The target is human Toll-like receptor 5 (TLR5).

Target sequence: YKYDAYLCFSSKDFTWVQNALLKHLDTQYSDQNRFNLCFEERDFVPGENRIANIQDAIWNSRKIVCLVSRHFLRDGWCLEAFSYAQGRCLSDLNSALIMVVVGSLSQYQLMKHQSIRGFVQKQQYLRWPEDLQDVGWFLHKLSQQI

Starting nanobody: EVQLVESGGGLVQPGGSLRLSCAASGFTFSDYAMGWFRQAPGQEREFVALISWSGGSTDYSDSAKGRFTISRDNAKNTVYLQMNSLKPEDTGVYFCAATEYIWDSSGTYDYWGQGTQVTVSS

Computed backbone of the complex, before any changes:
């Protein structure tokens, strides 16, 4: 694989993703970080078809990490990427898709969205912590799944 | 229409106390973390305090720790800042802000109030 993980998130979340995740996980942000990550704002080819970039990111990455916020759930591209990544997981038999819930989204609110419903019903997701003191433990747990 | 309306600012002597309030409308208040920021004349806006959407977690700037307490009442759609042991350097305009993100003191906030003036002078 070209990348350890593709981070799929709404562009509205980018500043948060950069500060909370990329600075701690991505090797281009620090040589002490562990993972060669892919994300749209850096790694997509400008002017190319967005669907093609998303599909290439999914197939060239060992893991797909979907950062599911309210912005993600309102973004048709993010939901399509989630559905496409699920199709890859079924063909690969390995769980390559990691779902991370961000914000105050309840299981009831998440269940309203057909694209993610299977993961939500099985409680197959991580939740970004409400307590800042737990962020270090969360990043360790996420790193173990990547 | 989203509105954040601060109140409770004023003139106070050093060592005094003020309680700021921020009334929120136009969005589901319990879905948002809330923060307080302040800005002195000629300076950049700085973080003061943050409270998670449930109220279960708080964070403070170094200058606010031990003196200020952030709280919220989700039934009243209101966030508060209790400011004790006020100092002249606490003078500035205080803004409340709302964000969907937990613990982003870097200033990624979706909504901002107009501010309320706090002046601490002898």
């Amino acid at each position: 694989y070209k990348y350890d993980a593709y981070l799929c998130f709404s562009s509205k979340d980018f500043t948060w993703v950069q500060n909370a995740l990329l600075k701690h996980l991505d090797t281009q942000y620090s040589d002490q970080n562990r993972f060669n990550l892919c994300f749209e704002e850096r790694d997509f080819v400008p002017g190319e078809n967005r669907i093609a970039n998303i599909q290439d990111a999914i197939w060239n990455s060992r893991k797909i990490v979907c950062l599911v916020s309210r912005h993600f759930l309102r973004d048709g591209w993010c939901l399509e990427a989630f559905s496409y990544a699920q199709g890859r997981c079924l063909s690969d038999l390995n769980s390559a898709l990691i779902m991370v819930v961000v914000g105050s989204l309840s299981q009831y609110q998440l269940m309203k969205h057909q694209s993610i419903r299977g993961f939500v019903q099985k409680q197959q997701y991580l939740r970004w912590p409400e307590d800042l003191q737990d962020v270090g433990w969360f990043l360790h747990k996420l790193s173990q799944q990547i | 229409e989203v509105q954040l309306v601060e109140s409770g600012g004023g003139l106070v002597q050093p060592g005094g106390s003020l309680r700021l309030s921020c009334a929120a409308s136009g969005f589901t208040f319990s879905d948002y973390a809330m923060g307080w920021f302040r800005q002195a004349p000629g300076q950049e806006r700085e973080f003061v305090a943050l409270i998670s959407w449930s109220g279960g977690s708080t964070d403070y700037s170094d200058s606010a720790k031990g003196r200020f307490t952030i709280s919220r009442d989700n039934a009243k759609n209101t966030v508060y800042l209790q400011m004790n042991s006020l100092k002249p350097e606490d003078t500035g305009v205080y803004f409340c802000a709302a964000t969907e993100y937990i613990w982003d003191s870097s200033g990624t906030y979706d909504y901002w109030g107009q501010g309320t003036q706090v002046t601490v002078s002898s």

All structures and binding effects here are computed predictions, not measurements.

Q: Is the T99V, W103F design worth synthesizing if my goal is tighter binding?

A: Likely yes; predicted binding improves. The binder's Trp103 only grazes target Leu132, whereas Phe103 rests against target Trp16, Asn19 and Ala20, plausibly burying more nonpolar surface. Position 99 makes no steady contact, but the edits' effects cannot be separated. This design becomes the parent, the basis for further edits.

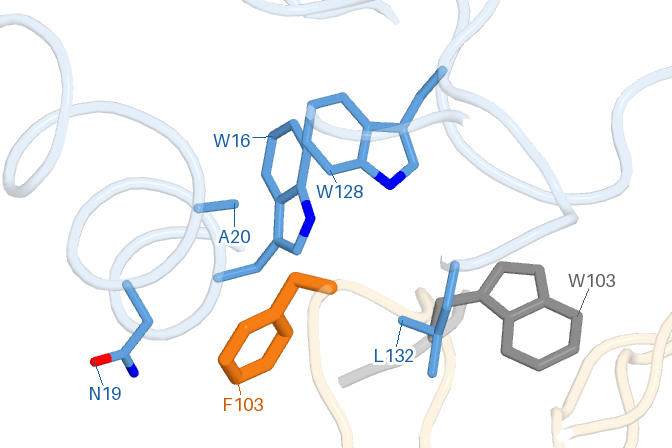
W103F near target Trp16, Asn19 and Ala20, with the old binder overlaid on the new pose (old side chain gray, new orange, target blue). The close-ups each come from a single predicted structure, whose polar contacts are dashed; a bond that most other predictions lack is treated as absent in the text.

Q: In which direction do Y101W and F103Y shift affinity?

A: Downward, in the prediction. Trp101 keeps touching target Trp16 and Val102 but loses tyrosine's hydrogen bond to target Asp13. That loss may outweigh Tyr103's new bond to target Asn19. The parent stays.

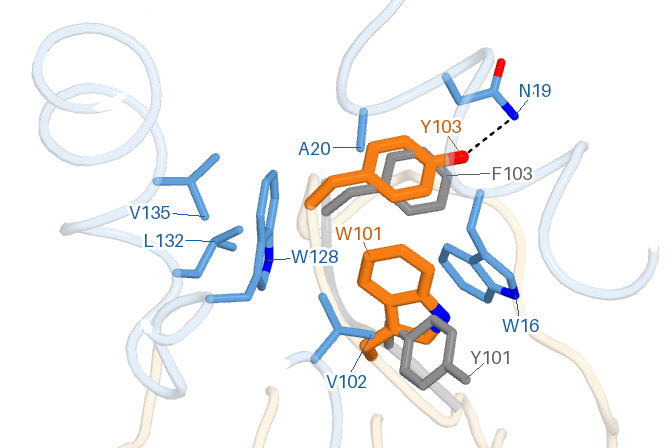
Y101W and F103Y near target Trp16, Asn19 and Val102.

Q: Does F103L strengthen binding?

A: No, modelled binding weakens, so Phe103 stays. Leucine still meets target Trp16 and Ala20 but no longer reaches Asn19, suggesting that a broad ring covers this helix better.

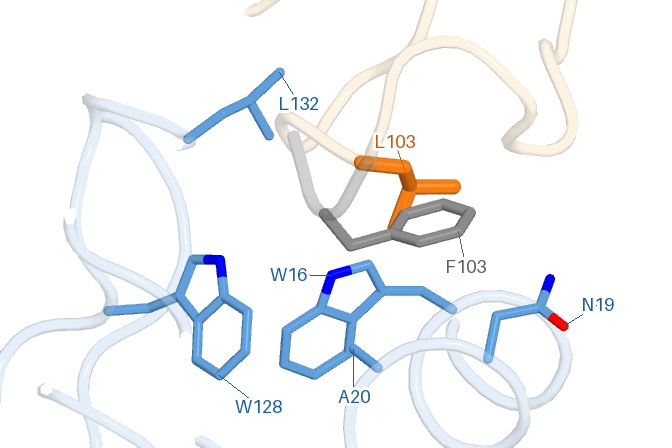
F103L near target Trp16, Asn19 and Ala20.

Q: Assume S57R and F103Y are introduced. Is binding predicted to drop?

A: Yes, and neither is kept. Arg57 trades serine's hydrogen bond and packing with target Asp131 for a salt bridge, while Tyr103 keeps phenylalanine's partners. The binder's Ser54 loses its backbone bond to target Glu130, but the contacts leave the cause uncertain.

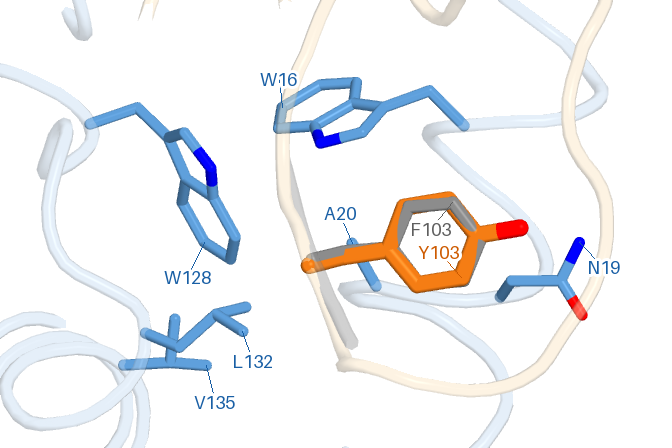
F103Y near target Trp16, Asn19 and Ala20.

Q: For tighter binding, is F103Y with G107E worth making?

A: Probably, though the predicted gain is slight. Tyr103 leaves target Trp16, reaches Val135 and hydrogen-bonds to the target's His24 and Asn19 backbone. Glu107 forms a salt bridge with target Lys23, where glycine had no steady partner. Either could help, and both enter the parent.

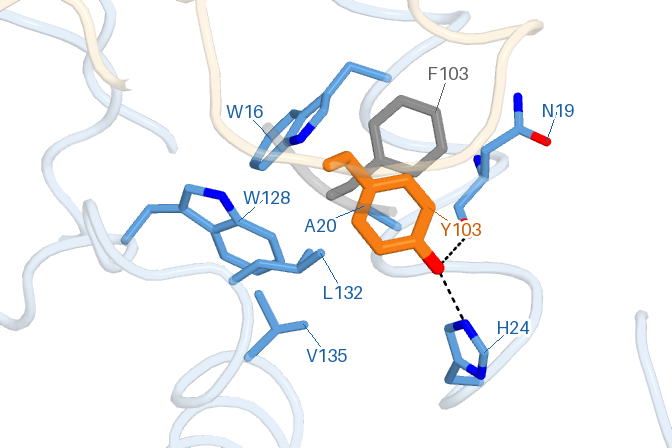
F103Y near target Asn19, His24 and Val135.

Q: Which way do S57T, D59Y and E107G move affinity?

A: Neither way; computed affinity is about level, and the parent stays. Tyr59 replaces an acid-to-acid encounter with target Asp131 by a hydrogen bond, while Thr57 touches Asp131 but loses target Glu130. Removing the bridge to target Lys23 may offset any benefit.

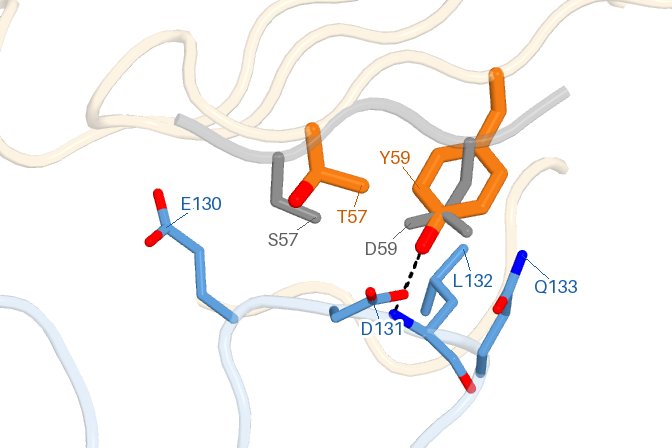
D59Y and S57T near target Glu130, Asp131 and Leu132.

Q: Do A98R and E107G tighten binding?

A: No, predicted binding weakens, and both are dropped. Gly107 gives up the bridge to target Lys23, and position 98 has no steady contact before or after. A bulky arginine might disturb the base of the binder's CDR3 loop, though the contacts do not show this.

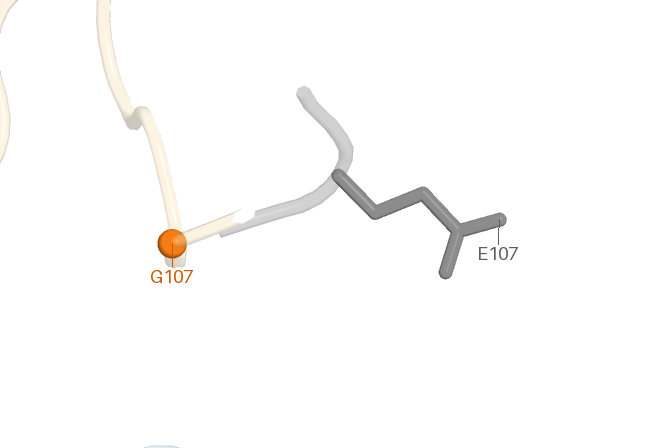
E107G, with the old binder overlaid on the new pose and no target residue close enough to draw.

Q: Suppose D59Q and D104F are introduced. Is binding expected to fall?

A: Yes, so the parent stays. Gln59 removes the like-charge pairing with target Asp131 but forfeits a hydrogen bond to the backbone of target Leu132. Phe104 touches that leucine just as aspartate did, so its nonpolar ring gains no new partner.

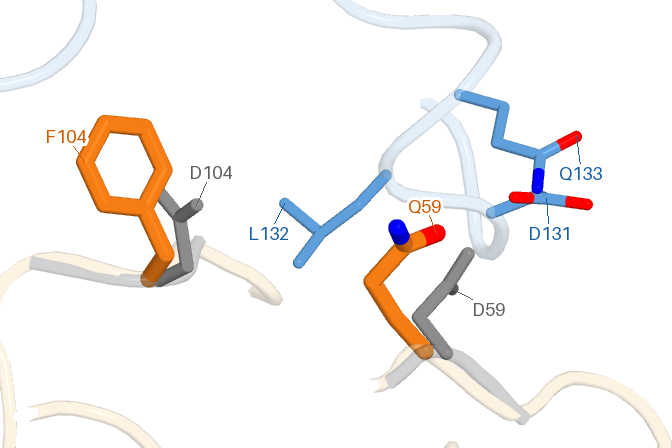
D59Q and D104F near target Asp131, Leu132 and Gln133.

Q: Is A33R with E107G worth synthesizing for higher affinity?

A: Probably not; predicted binding looks unchanged, and neither is kept. Unlike alanine, Arg33 reaches the target, hydrogen-bonding to the backbone of Pro129 and Glu130. Losing the bridge to target Lys23 and some packing on Leu132 may cancel that gain.

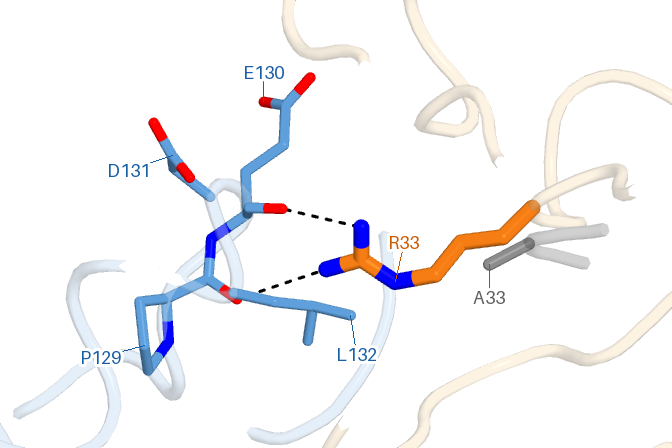
A33R near target Pro129 and Glu130.

Q: In which direction do S30D and E107G shift affinity?

A: Slightly upward in the prediction, making this the parent. Asp30, like serine, only brushes target Ser104. The bridge to target Lys23 goes, but binder Ser54 and Tyr103 gain hydrogen bonds to target Glu130 and Asn19, and binder Asp59 no longer sits close to target Asp131. These indirect shifts may explain the gain.

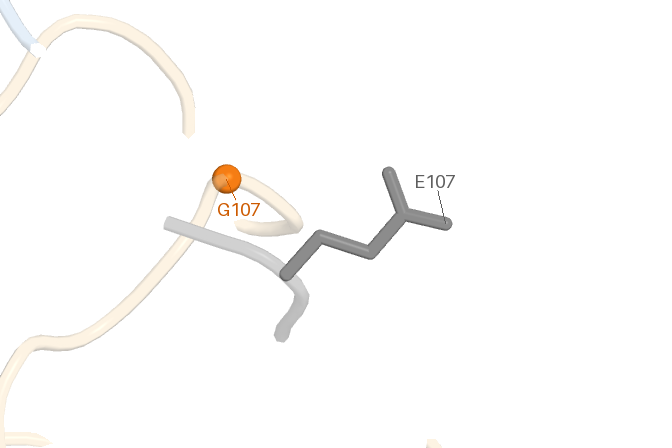
E107G, with the old binder overlaid on the new pose and no target residue within drawing range.

Q: Do W53L and Y101M strengthen binding?

A: No, predicted binding is far weaker, and the parent stays. In the parent, Trp53 lies against target Ser104 and Glu130, while Tyr101 bonds to target Asp13 and touches Trp16, Val102 and Gly103. Without both rings, the binder cannot be placed reliably, suggesting that at least one anchors it.

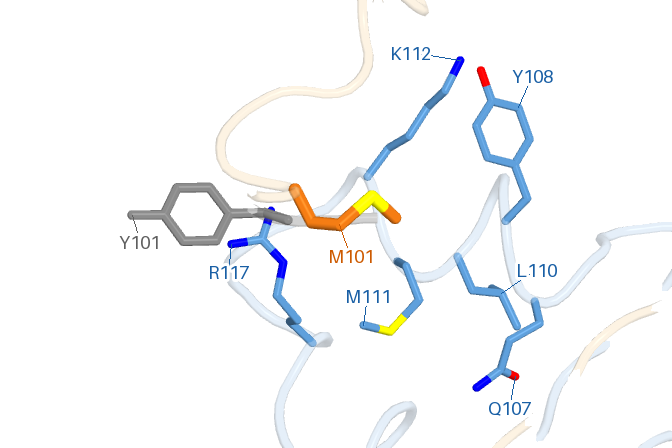
Y101M near target Gln107, Tyr108 and Met111, with the old binder overlaid on the new pose.

Q: Assume D30S and E100T are introduced. Is binding predicted to drop?

A: Yes, sharply, so neither is kept. Glu100 hydrogen-bonds to target His71 despite sitting near the negative charge of target Asp13, whereas Thr100 holds no steady contact. Position 30 stays marginal, so losing the long acidic side chain is the likelier cause.

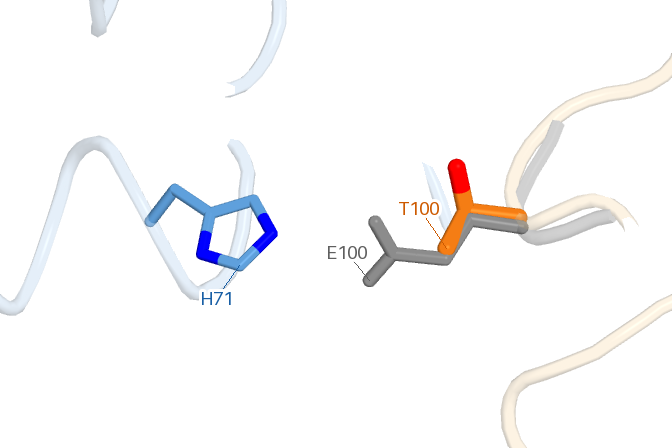
E100T near target His71.

Q: Is D30S with I102R worth making for tighter binding?

A: No, it is predicted to bind worse, and the parent stays. Arg102 keeps the backbone bond to target Trp128 but loses isoleucine's contact with target Leu132, a nonpolar neighbor that probably suits a long charged chain poorly. Ser30 remains peripheral.

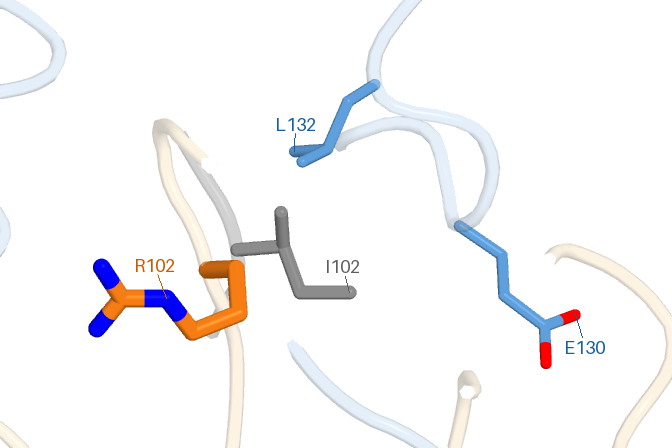
I102R near target Glu130 and Leu132.

Q: Which way do D30S and E100S move affinity?

A: Steeply downward in the prediction, so both are dropped. Position 30 again hardly touches the target, and Ser100, like threonine, loses target His71 without finding another partner. A short hydroxyl side chain apparently cannot replace glutamate's reach or charge.

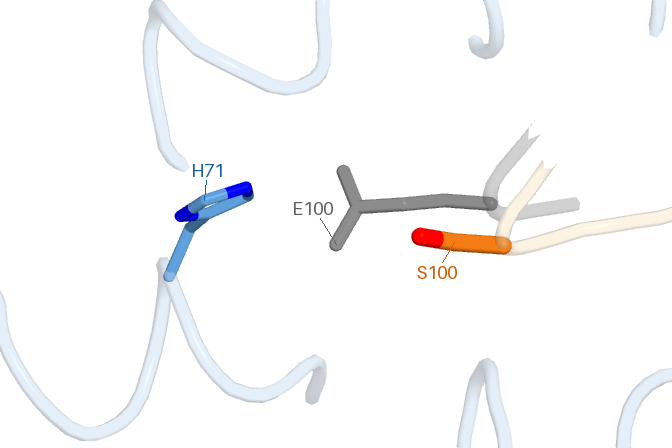
E100S near target His71.

Q: Do D30S and I102T strengthen binding?

A: Yes, modelled binding improves, giving a new parent. Thr102 keeps isoleucine's backbone bond to target Trp128 and its packing on Leu132. The smaller branched side chain may let the loop settle, since binder Tyr101 now reaches target Ser69 and binder Glu100 no longer crowds target Asp13. Ser30 stays marginal, and its presence here further implicates position 100 in the steep drops with E100T and E100S.

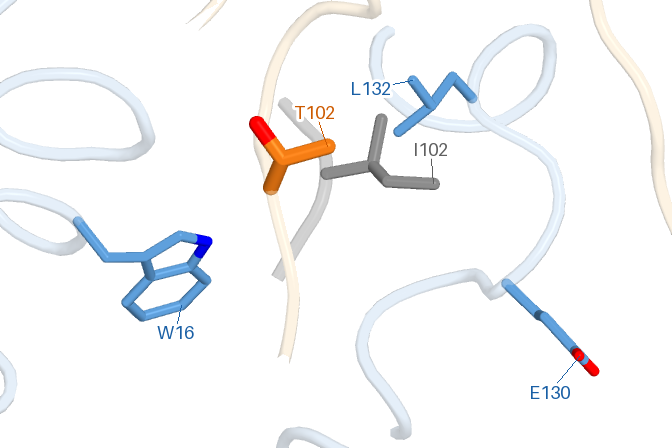
I102T near target Trp16, Glu130 and Leu132.

Q: Suppose S52T and T102I are introduced. Is binding expected to fall?

A: Yes, and the parent stays. Thr52 keeps serine's bond and packing with target Glu130, and Ile102 keeps threonine's partners. However, binder Glu100 again nears target Asp13, and binder Tyr101 loses packing on target Asp13 and Ser69, consistent with undoing the previous adjustment.

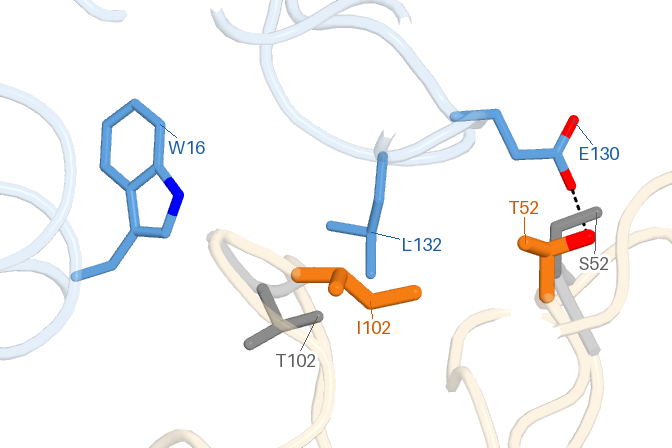
T102I and S52T near target Trp16, Glu130 and Leu132.

Q: Is a design with A33Y, W53Y, T102I, S105A and S106T worth synthesizing for tighter binding?

A: Likely yes; predicted binding improves, and it becomes the parent. Tyr33 lies against target Glu130 and bonds to its backbone, contacts that alanine lacked. Tyr53 keeps tryptophan's packing on target Gly103, Ser104 and Glu130. Ile102 keeps threonine's contacts, positions 105 and 106 stay peripheral, and binder Glu100 loses its bond to target His71. Tyr33 is a plausible contributor, but no edit is isolated.

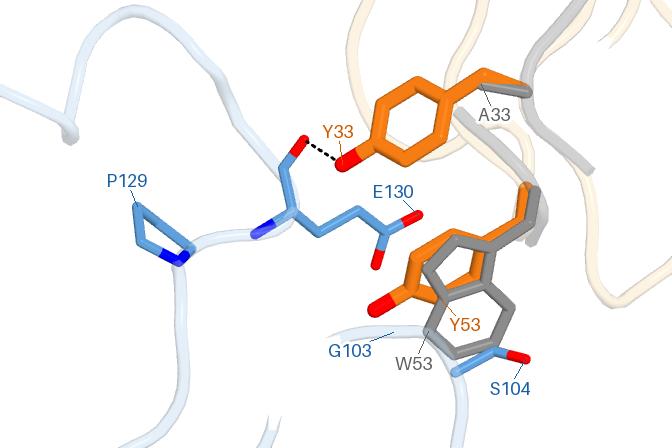
W53Y and A33Y near target Gly103, Ser104 and Glu130.

Q: In which direction do S52H, S54R and D104Y shift affinity?

A: Far downward in the prediction, with no reliable pose, so none is kept. The parent's Ser52 and Ser54 both hydrogen-bond to target Glu130, while its Asp104 only skims target Leu132. Larger side chains probably disrupt the close fit around that glutamate, though Tyr104 may share the blame.

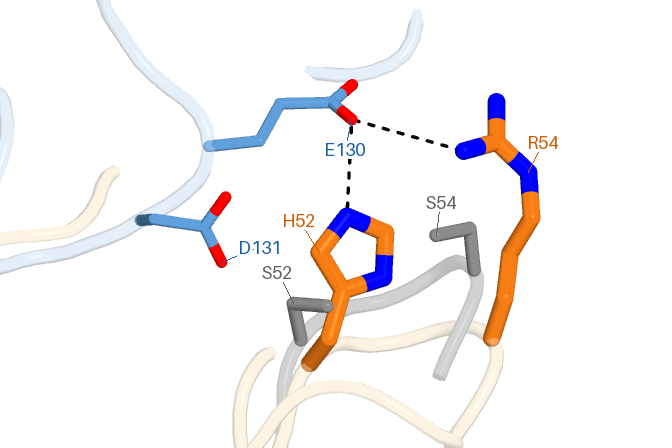
S52H and S54R near target Glu130 and Asp131.

Q: Do S30E, Y53W and T108E tighten binding?

A: No, computed binding stays about the same, and the parent stands. Trp53 covers target Gly103, Ser104 and Glu130 as tyrosine does. Glu30 loses a faint touch on target Ser104, and Glu108, like threonine, only grazes target Thr15, so neither charge finds a partner.

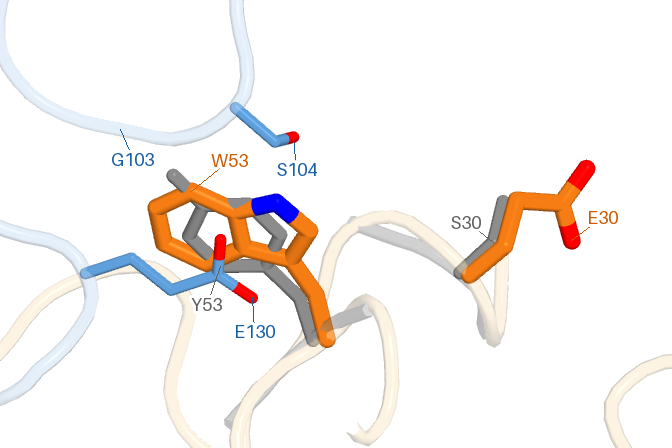
Y53W and S30E near target Gly103, Ser104 and Glu130.

The best design carries A33Y, W53Y, T99V, W103Y, S105A and S106T. It has a confidently modelled interface and is predicted to bind far better than the start.

Final sequence: EVQLVESGGGLVQPGGSLRLSCAASGFTFSDYYMGWFRQAPGQEREFVALISYSGGSTDYSDSAKGRFTISRDNAKNTVYLQMNSLKPEDTGVYFCAAVEYIYDATGTYDYWGQGTQVTVSS

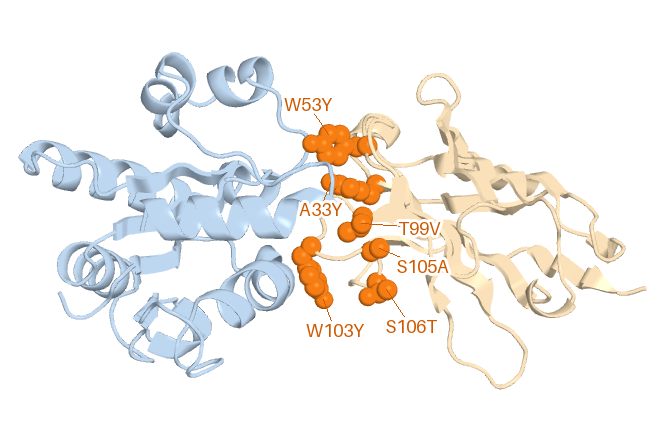
The final complex, with the target pale blue, the binder pale orange and side chains that differ from the start as orange spheres.

The predictions favor a binder that surrounds target Glu130 with small hydrogen-bonding serines at 52 and 54, tyrosine or tryptophan at 53, and possibly tyrosine at 33. They favor acidic Asp31 and Glu100, both of which form salt bridges with target Arg70 in the final design.

In CDR3, they favor Tyr101 against target Asp13 and Trp16, a branched threonine or isoleucine at 102 against target Leu132, and phenylalanine or tyrosine at 103 over target Asn19 and Ala20. They disfavor leucine at 103 and, on the evidence of combined edits, shortening Glu100, replacing Tyr101, enlarging the two serines, or placing arginine at 57, 98 or 102.